The target is the GGDEF domain of the probable diguanylate cyclase DgcF from Escherichia coli: QHLTVMLLDIDYFKSINDNYGHECGDKVLSVFARHIQKIVGDKGLVARMGGEEFAVAVPSVNPVDGLLMAEKIRKGVELQPFTWQQKTLYLTVSIGVGSGRASYLTLTDDFNKLMVEADTCLYRSKKDGRNRTSTMRY

The starting design is an 84-residue minibinder: MRTLKENIKLIKDFVKELDKIKKREDIIKLLKKVAENFKEFKESLNKLIEEVKKNPNIPNETFKDEFMYLLFLILAIVKLKAFF

The target site is largely nonpolar, with Leu3, Leu45, Ala47, Met49, Ala57 and Pro59 on strands and Leu107, Phe111 and Met115 on a helix. Its polar residues include Glu53 and Asn112. All structures and outcomes here come from computer prediction, and none has been measured.

## Variant 1

Q: What does D65R, in the binder's fourth helix, do to the starting design?

A: It gives a predicted gain. The starting design cannot be placed reliably on the target, whereas this variant settles with Arg65 in a salt bridge to the target's Glu53. Replacing a negative charge with a positive one probably suits this acidic neighbor. D65R is carried forward.

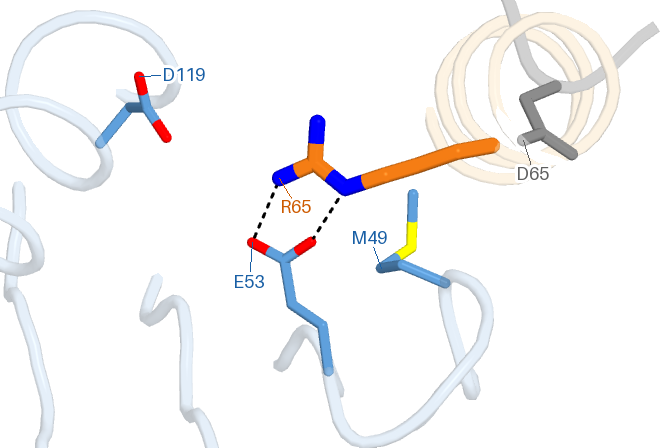
D65R near the target's Met49, Glu53 and Asp119, with the old side chain gray, the new one orange and target residues blue. These views use one predicted model apiece and draw its polar contacts as dashes; the text counts only contacts that most of the models share.

## Variant 2

Q: How do the loop changes R2K and F84Q fare together?

A: They bring a slight predicted loss against the best design so far and are dropped. The binder's Arg2 has no lasting target contact, while its Phe84 rests against the target's Gln1, Ala102, Tyr104 and Leu107. The variant's placement is uncertain, so contacts cannot show which change matters.

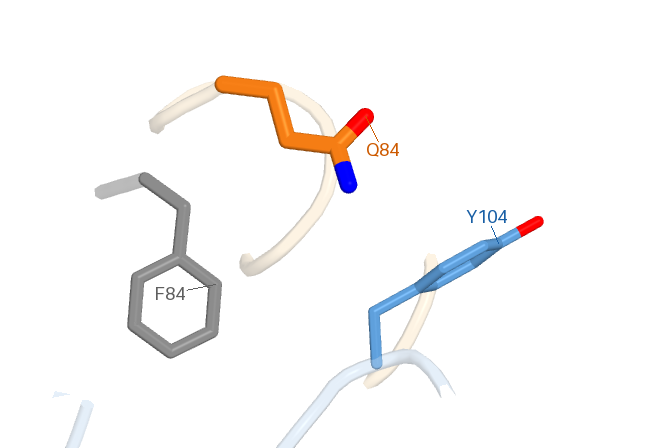
F84Q near the target's Tyr104, with the old binder laid onto the new pose.

## Variant 3

Q: What about F84Q alone?

A: The prediction is about level. Gln84 only grazes the target's Tyr104, but the binder shifts, bringing its Ile11 against the target's Leu45 and its Lys12 into a salt bridge with the target's Asp42. These contacts may offset those of the missing ring. Phe84 stays.

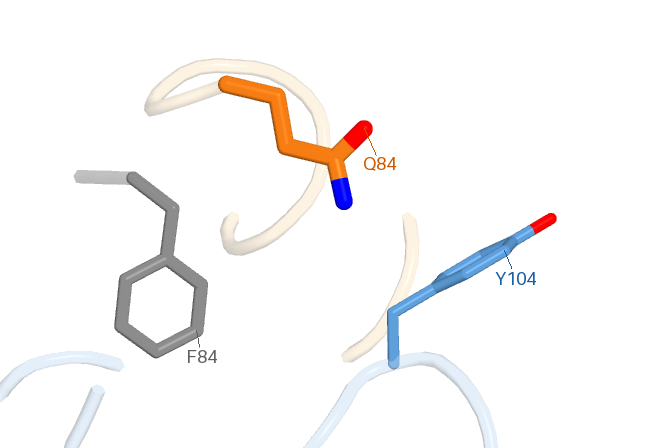
F84Q beside the target's Tyr104, with the old binder superimposed on the new pose.

## Variant 4

Q: What follows from M68Y and F72V in the fourth helix?

A: There is no clear predicted difference, and neither is kept. Phe72 reaches across the target's strands to Phe111 and Met115, whereas Val72 meets only Met49. Binder position 68 leaves that methionine and just brushes the target's Arg48. The binder moves, and its Glu40 and Phe41 find the target's Thr108, perhaps compensating.

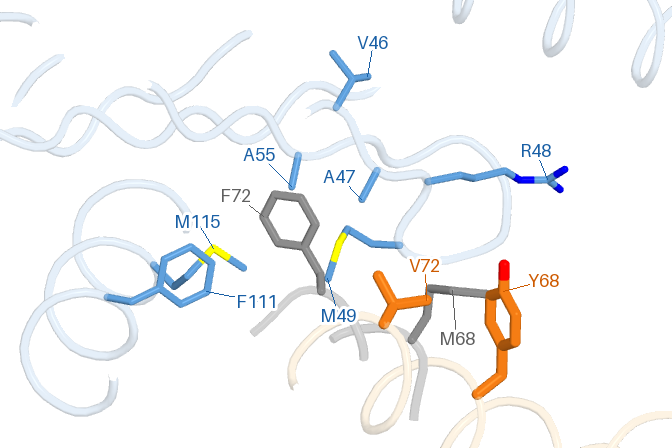
F72V and M68Y among target residues including Ala47, Arg48, Met49 and Phe111.

## Variant 5

Q: How does the design respond to R65N with F84Y?

A: The result is a predicted loss, so both are discarded. The binder no longer has a dependable placement. Neutral Asn65 cannot form the salt bridge to the target's Glu53, a plausible cause, though the hydroxyl added at binder position 84 may also contribute.

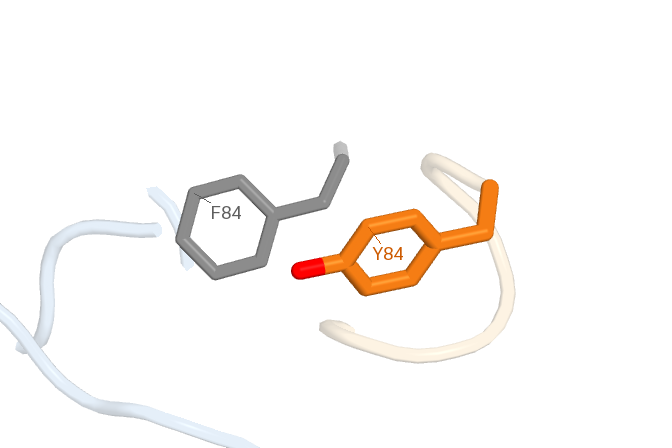
F84Y, with the old binder laid onto the new pose and no target residue close enough to draw.

## Variant 6

Q: What is the effect of M68S in the fourth helix?

A: A predicted gain follows. Like the methionine it replaces, Ser68 touches the target's Met49, but it also hydrogen bonds to that residue's backbone. The binder's Arg65 adds a salt bridge to the target's Asp119, and its Leu80 moves from the target's Leu3 to Leu45 and Ala57. The added polar contacts may help. M68S joins D65R.

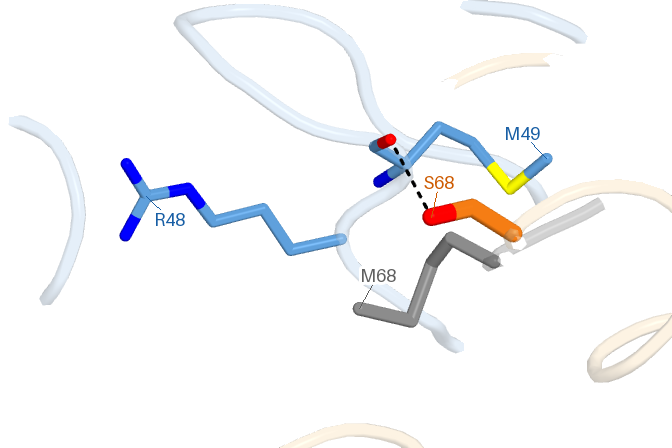
M68S beside the target's Arg48 and Met49.

## Variant 7

Q: Where do Y69R and I77Y, along the same helix, take the design?

A: To a slight predicted loss, and neither is retained. Tyr69 lies against the target's Met49 and Met115 and hydrogen bonds to Asn112, while Arg69 only skims that area. Binder position 77 trades the target's Leu107 and Thr108 for Tyr104. The binder shifts and loses Ser68's hydrogen bond, which may add to the cost.

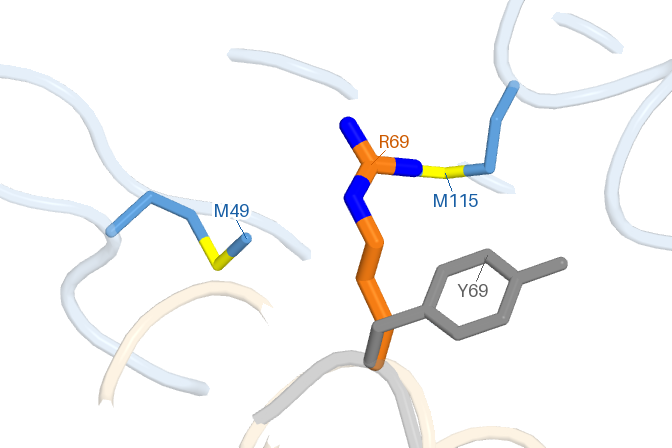
Y69R near the target's Met49 and Met115, with the old binder overlaid on the new pose.

## Variant 8

Q: What happens with Y69D?

A: It produces a predicted loss, so Tyr69 stays. Asp69 hardly reaches the target's Met49 and gives up Met115 and Asn112. The binder's Arg65 also loses its salt bridges. A short, charged side chain seems a poor substitute for a ring lying over methionines.

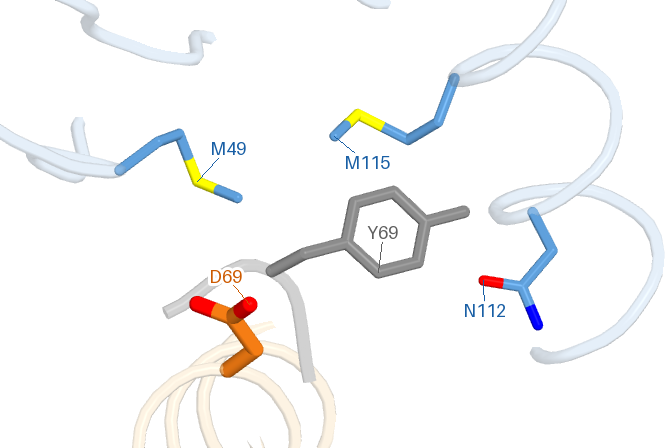
Y69D with the target's Met49, Asn112 and Met115.

## Variant 9

Q: How does S68F compare with the best design so far?

A: The two are predicted to be about even. Phe68 gives up serine's hydrogen bond but lies against the target's Met49 and Gly50, while the binder's Tyr69 switches its hydrogen bonding from the target's Asn112 to Glu53 and Asp119. Position 68 apparently need not be small or polar. Ser68 remains.

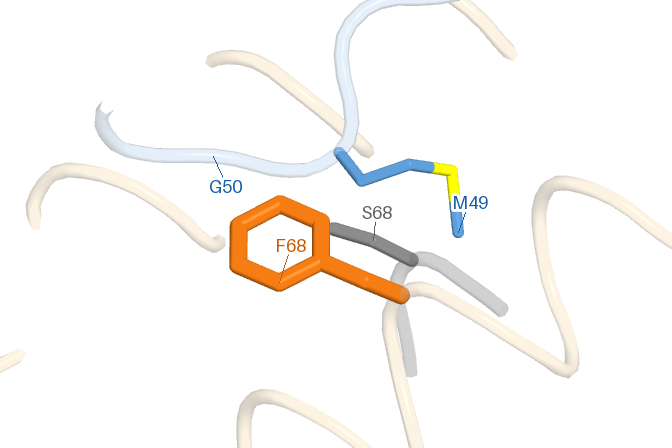
S68F next to the target's Met49 and Gly50.

## Variant 10

Q: What does Y69R do by itself?

A: It leads to a predicted loss and is set aside. Arg69 keeps contact with the target's Met49 and forms salt bridges to Glu53 and Asp119, but the binder's Arg65 loses those same partners. The new arginine seems merely to take over existing bridges, while sacrificing tyrosine's contacts with the target's Met115 and Asn112.

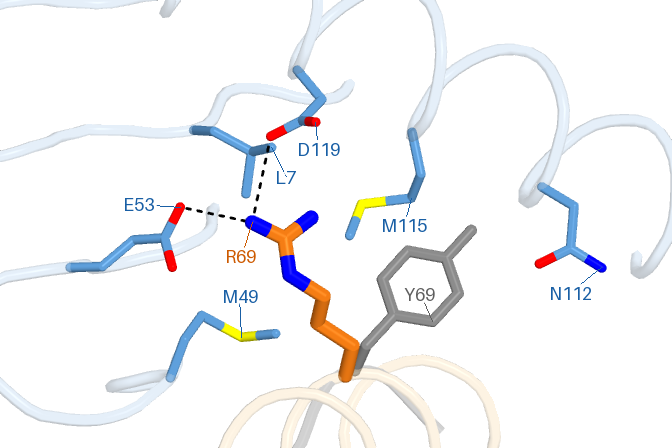
Y69R among target residues including Met49, Glu53, Asn112, Met115 and Asp119.

## Variant 11

Q: What comes of pairing L75I, in the fourth helix, with F84Y?

A: A large predicted loss, and neither is kept. Beforehand, Leu75 touches the target's Leu45, and Phe84 nestles among target residues including Leu3, Pro59 and Tyr104. Afterward, the binder cannot be placed with confidence. Isoleucine's branching near the backbone or tyrosine's hydroxyl could be responsible.

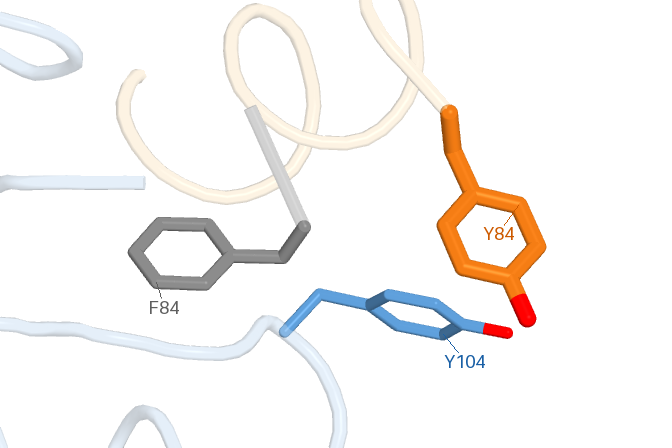
F84Y near the target's Tyr104, with the old binder superimposed on the new pose.

## Variant 12

Q: What comes of pairing F72L with L75Y?

A: A large predicted gain, and both are carried forward. Leu72 covers less than phenylalanine but retains the target's Leu45, Ala47 and Phe111. Tyr75 extends beyond the target's Leu45 to Gly44, Ala57 and Pro59. The binder shifts, bringing Lys12 and Val15 of its first helix onto the target's Leu45, although its Arg65 lets go of Asp119 and its Ser68 leaves Met49. Moving the aromatic bulk one helical turn may seat both helices better, but neither change can be credited alone.

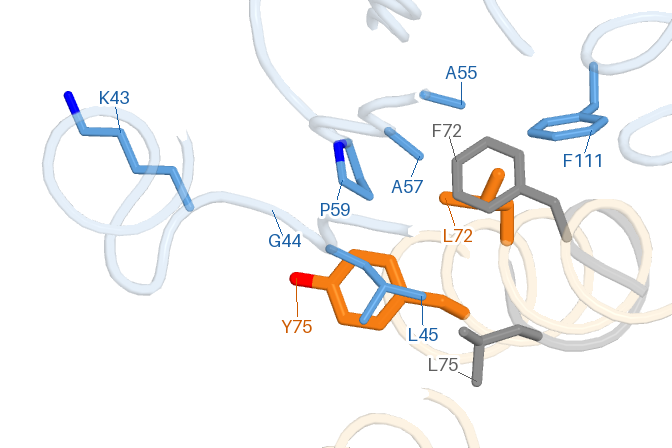
F72L and L75Y with target residues including Gly44, Leu45, Ala57, Pro59 and Phe111.

## Variant 13

Q: How do V15M in the first helix and Y75I in the fourth fare?

A: The predicted loss is large, and both are rejected. Val15 and Tyr75 share the target's Leu45, with the valine also reaching Ala47, and without them the binder has no reliable placement. A longer methionine may crowd the strand, or isoleucine may fail to cover the surface under the ring.

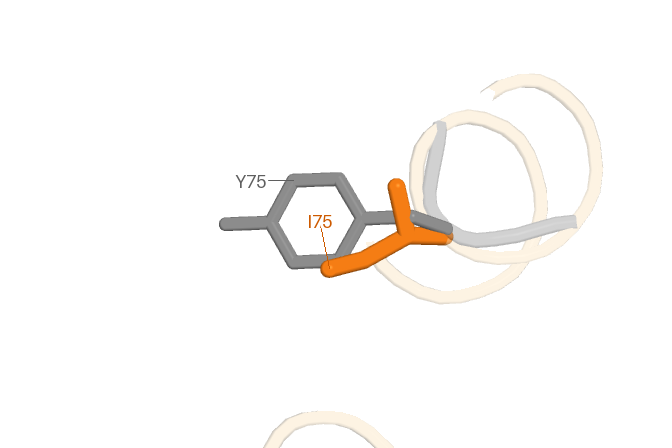
Y75I, with the old binder overlaid on the new pose and no target residue near enough to draw.

## Variant 14

Q: What do I77F and F84Q do together?

A: They leave the prediction essentially unchanged and are not adopted. Phe77 keeps isoleucine's contact with the target's Leu107 and adds Tyr104. Gln84 loses the target's Gln1 and Ser103 but hydrogen bonds to Tyr104. This end of the interface appears to accept different chemistries.

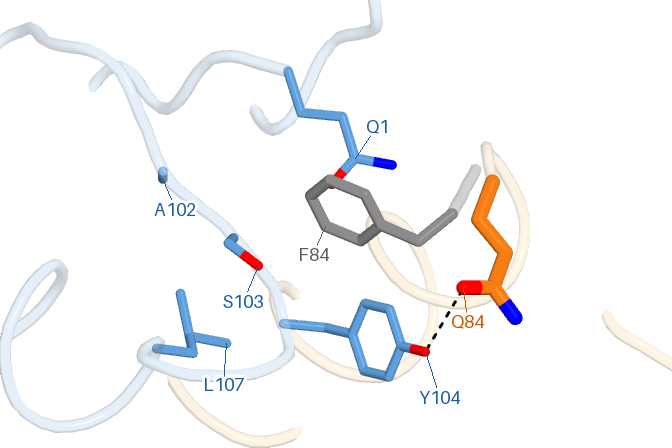
F84Q with the target's Gln1, Ala102, Ser103, Tyr104 and Leu107.

## Variant 15

Q: What is the effect of L72V?

A: Neither a gain nor a loss is evident in the prediction. Val72 loses the target's Ala47 but still meets Leu45 and Phe111, suggesting that a smaller nonpolar side chain suffices in this arrangement. Leu72 stays.

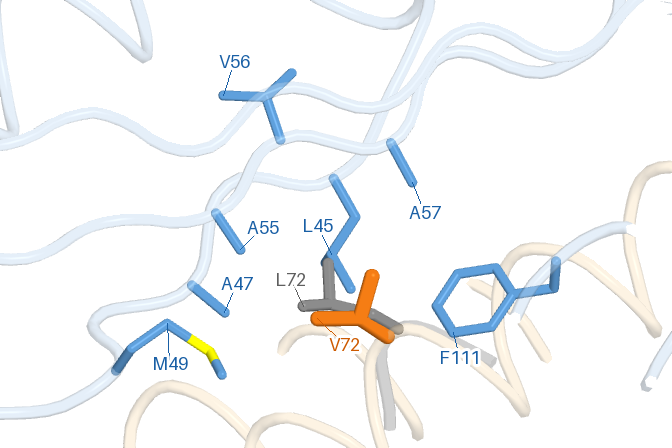
L72V among target residues including Leu45, Ala47 and Phe111.

## Variant 16

Q: How does the design respond to Y69D with F83M?

A: It shows a predicted loss, and both are dropped. Asp69 only brushes the target's Met49, Phe111, Asn112 and Met115, all of which tyrosine engages. Met83, at the end of the fourth helix, keeps the target's Ser60 but loses Gln1. Given variant 8, Y69D is the likelier cause.

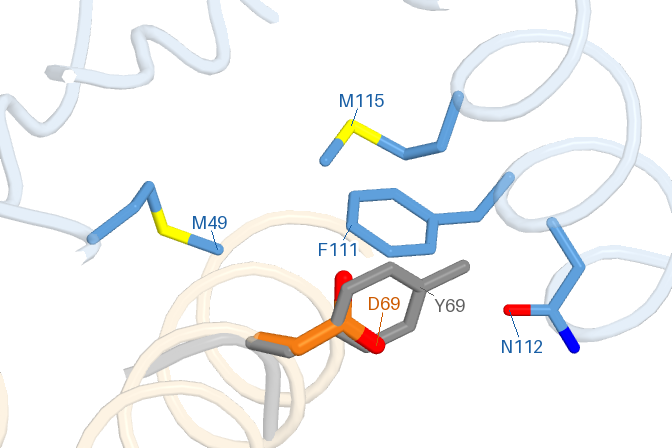
Y69D with the target's Met49, Phe111, Asn112 and Met115.

## Variant 17

Q: What about I11Y in the first helix and E61L in the fourth?

A: The prediction holds about steady, and neither is kept. Tyr11 lies against the target's Leu45, which isoleucine scarcely reaches. Leu61 still touches the target's Gly50 but cannot make glutamate's hydrogen bond to the Gly51 backbone. The effects may cancel, or both may be small.

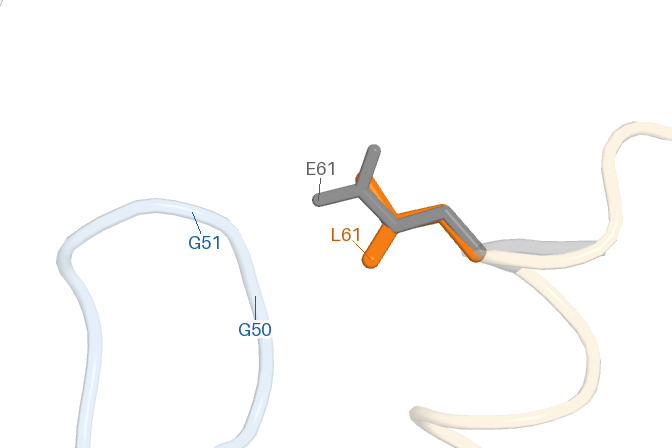
E61L beside the target's Gly50 and Gly51.

## Variant 18

Q: What follows from Y69T and A76L in the fourth helix?

A: The pair gives a predicted loss and is discarded. Of tyrosine's target partners, Thr69 keeps only Phe111. Leu76 adds the target's Ala57 and Pro59 to alanine's Leu3 and Phe111, yet the binder's Leu80, Lys81 and Phe83 give up contacts. The missing ring fits the other losses at position 69, though crowding by leucine is also possible.

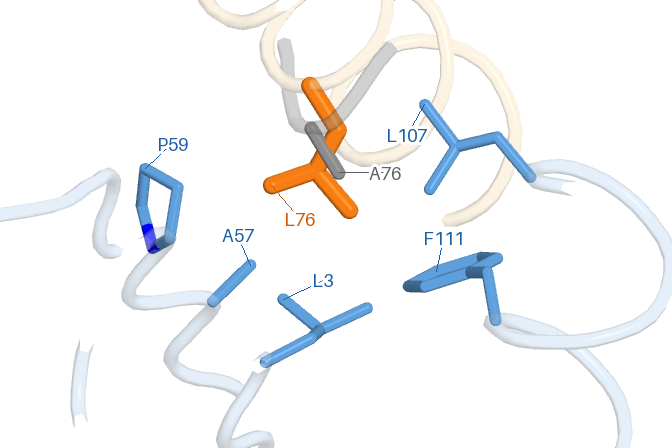
A76L with the target's Leu3, Ala57, Pro59, Leu107 and Phe111.

## Variant 19

Q: How do L72I and Y75T compare with the best design so far?

A: They bring a large predicted loss and are not retained. Neither new residue holds a stable contact where Leu72 and Tyr75 flank the target's Leu45. The binder shifts, and its Lys12 and Val15 also leave that strand. Since valine is tolerated at position 72, losing Tyr75 is the more probable cause.

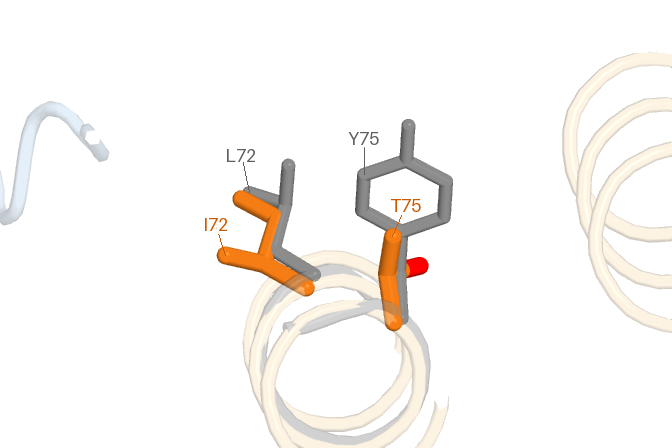
L72I and Y75T, with the old binder laid onto the new pose and no target residue close enough to show.

## What the target wants

The best design overall is variant 12, which carries D65R, M68S, F72L and L75Y and shows a large predicted gain over the start: MRTLKENIKLIKDFVKELDKIKKREDIIKLLKKVAENFKEFKESLNKLIEEVKKNPNIPNETFKREFSYLLLLIYAIVKLKAFF

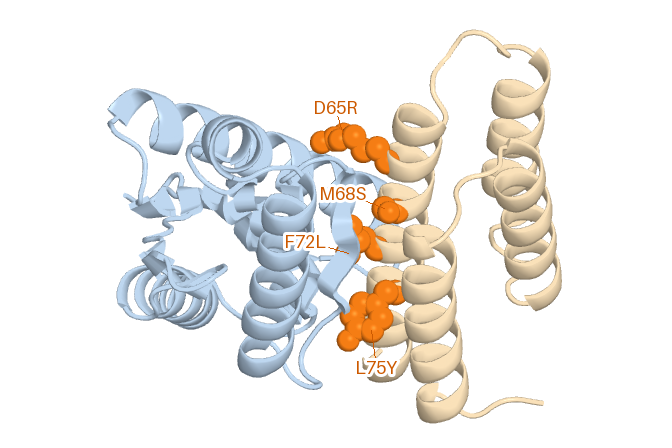
The whole final complex, with the target pale blue, the binder pale orange and side chains that differ from the start as orange spheres.

The predictions favor a binder whose fourth helix covers the target's nonpolar surface, supported by Lys12 and Val15 from its first. At binder position 65 they favor arginine, paired with the target's Glu53. At 69 they favor tyrosine, which covers the target's Met49, Phe111 and Met115 and hydrogen bonds to Asn112. They also favor leucine or valine at 72 together with tyrosine at 75, spanning the target's Leu45, Ala57 and Pro59.

Other binder positions look more forgiving: 68 accepts serine or phenylalanine, and 84 accepts phenylalanine or glutamine. The predictions argue against charged or short side chains at 69, and against giving up the positive charge at 65. Isoleucine or threonine at 75 and tyrosine at 84 also look best avoided, although each appears only alongside another change.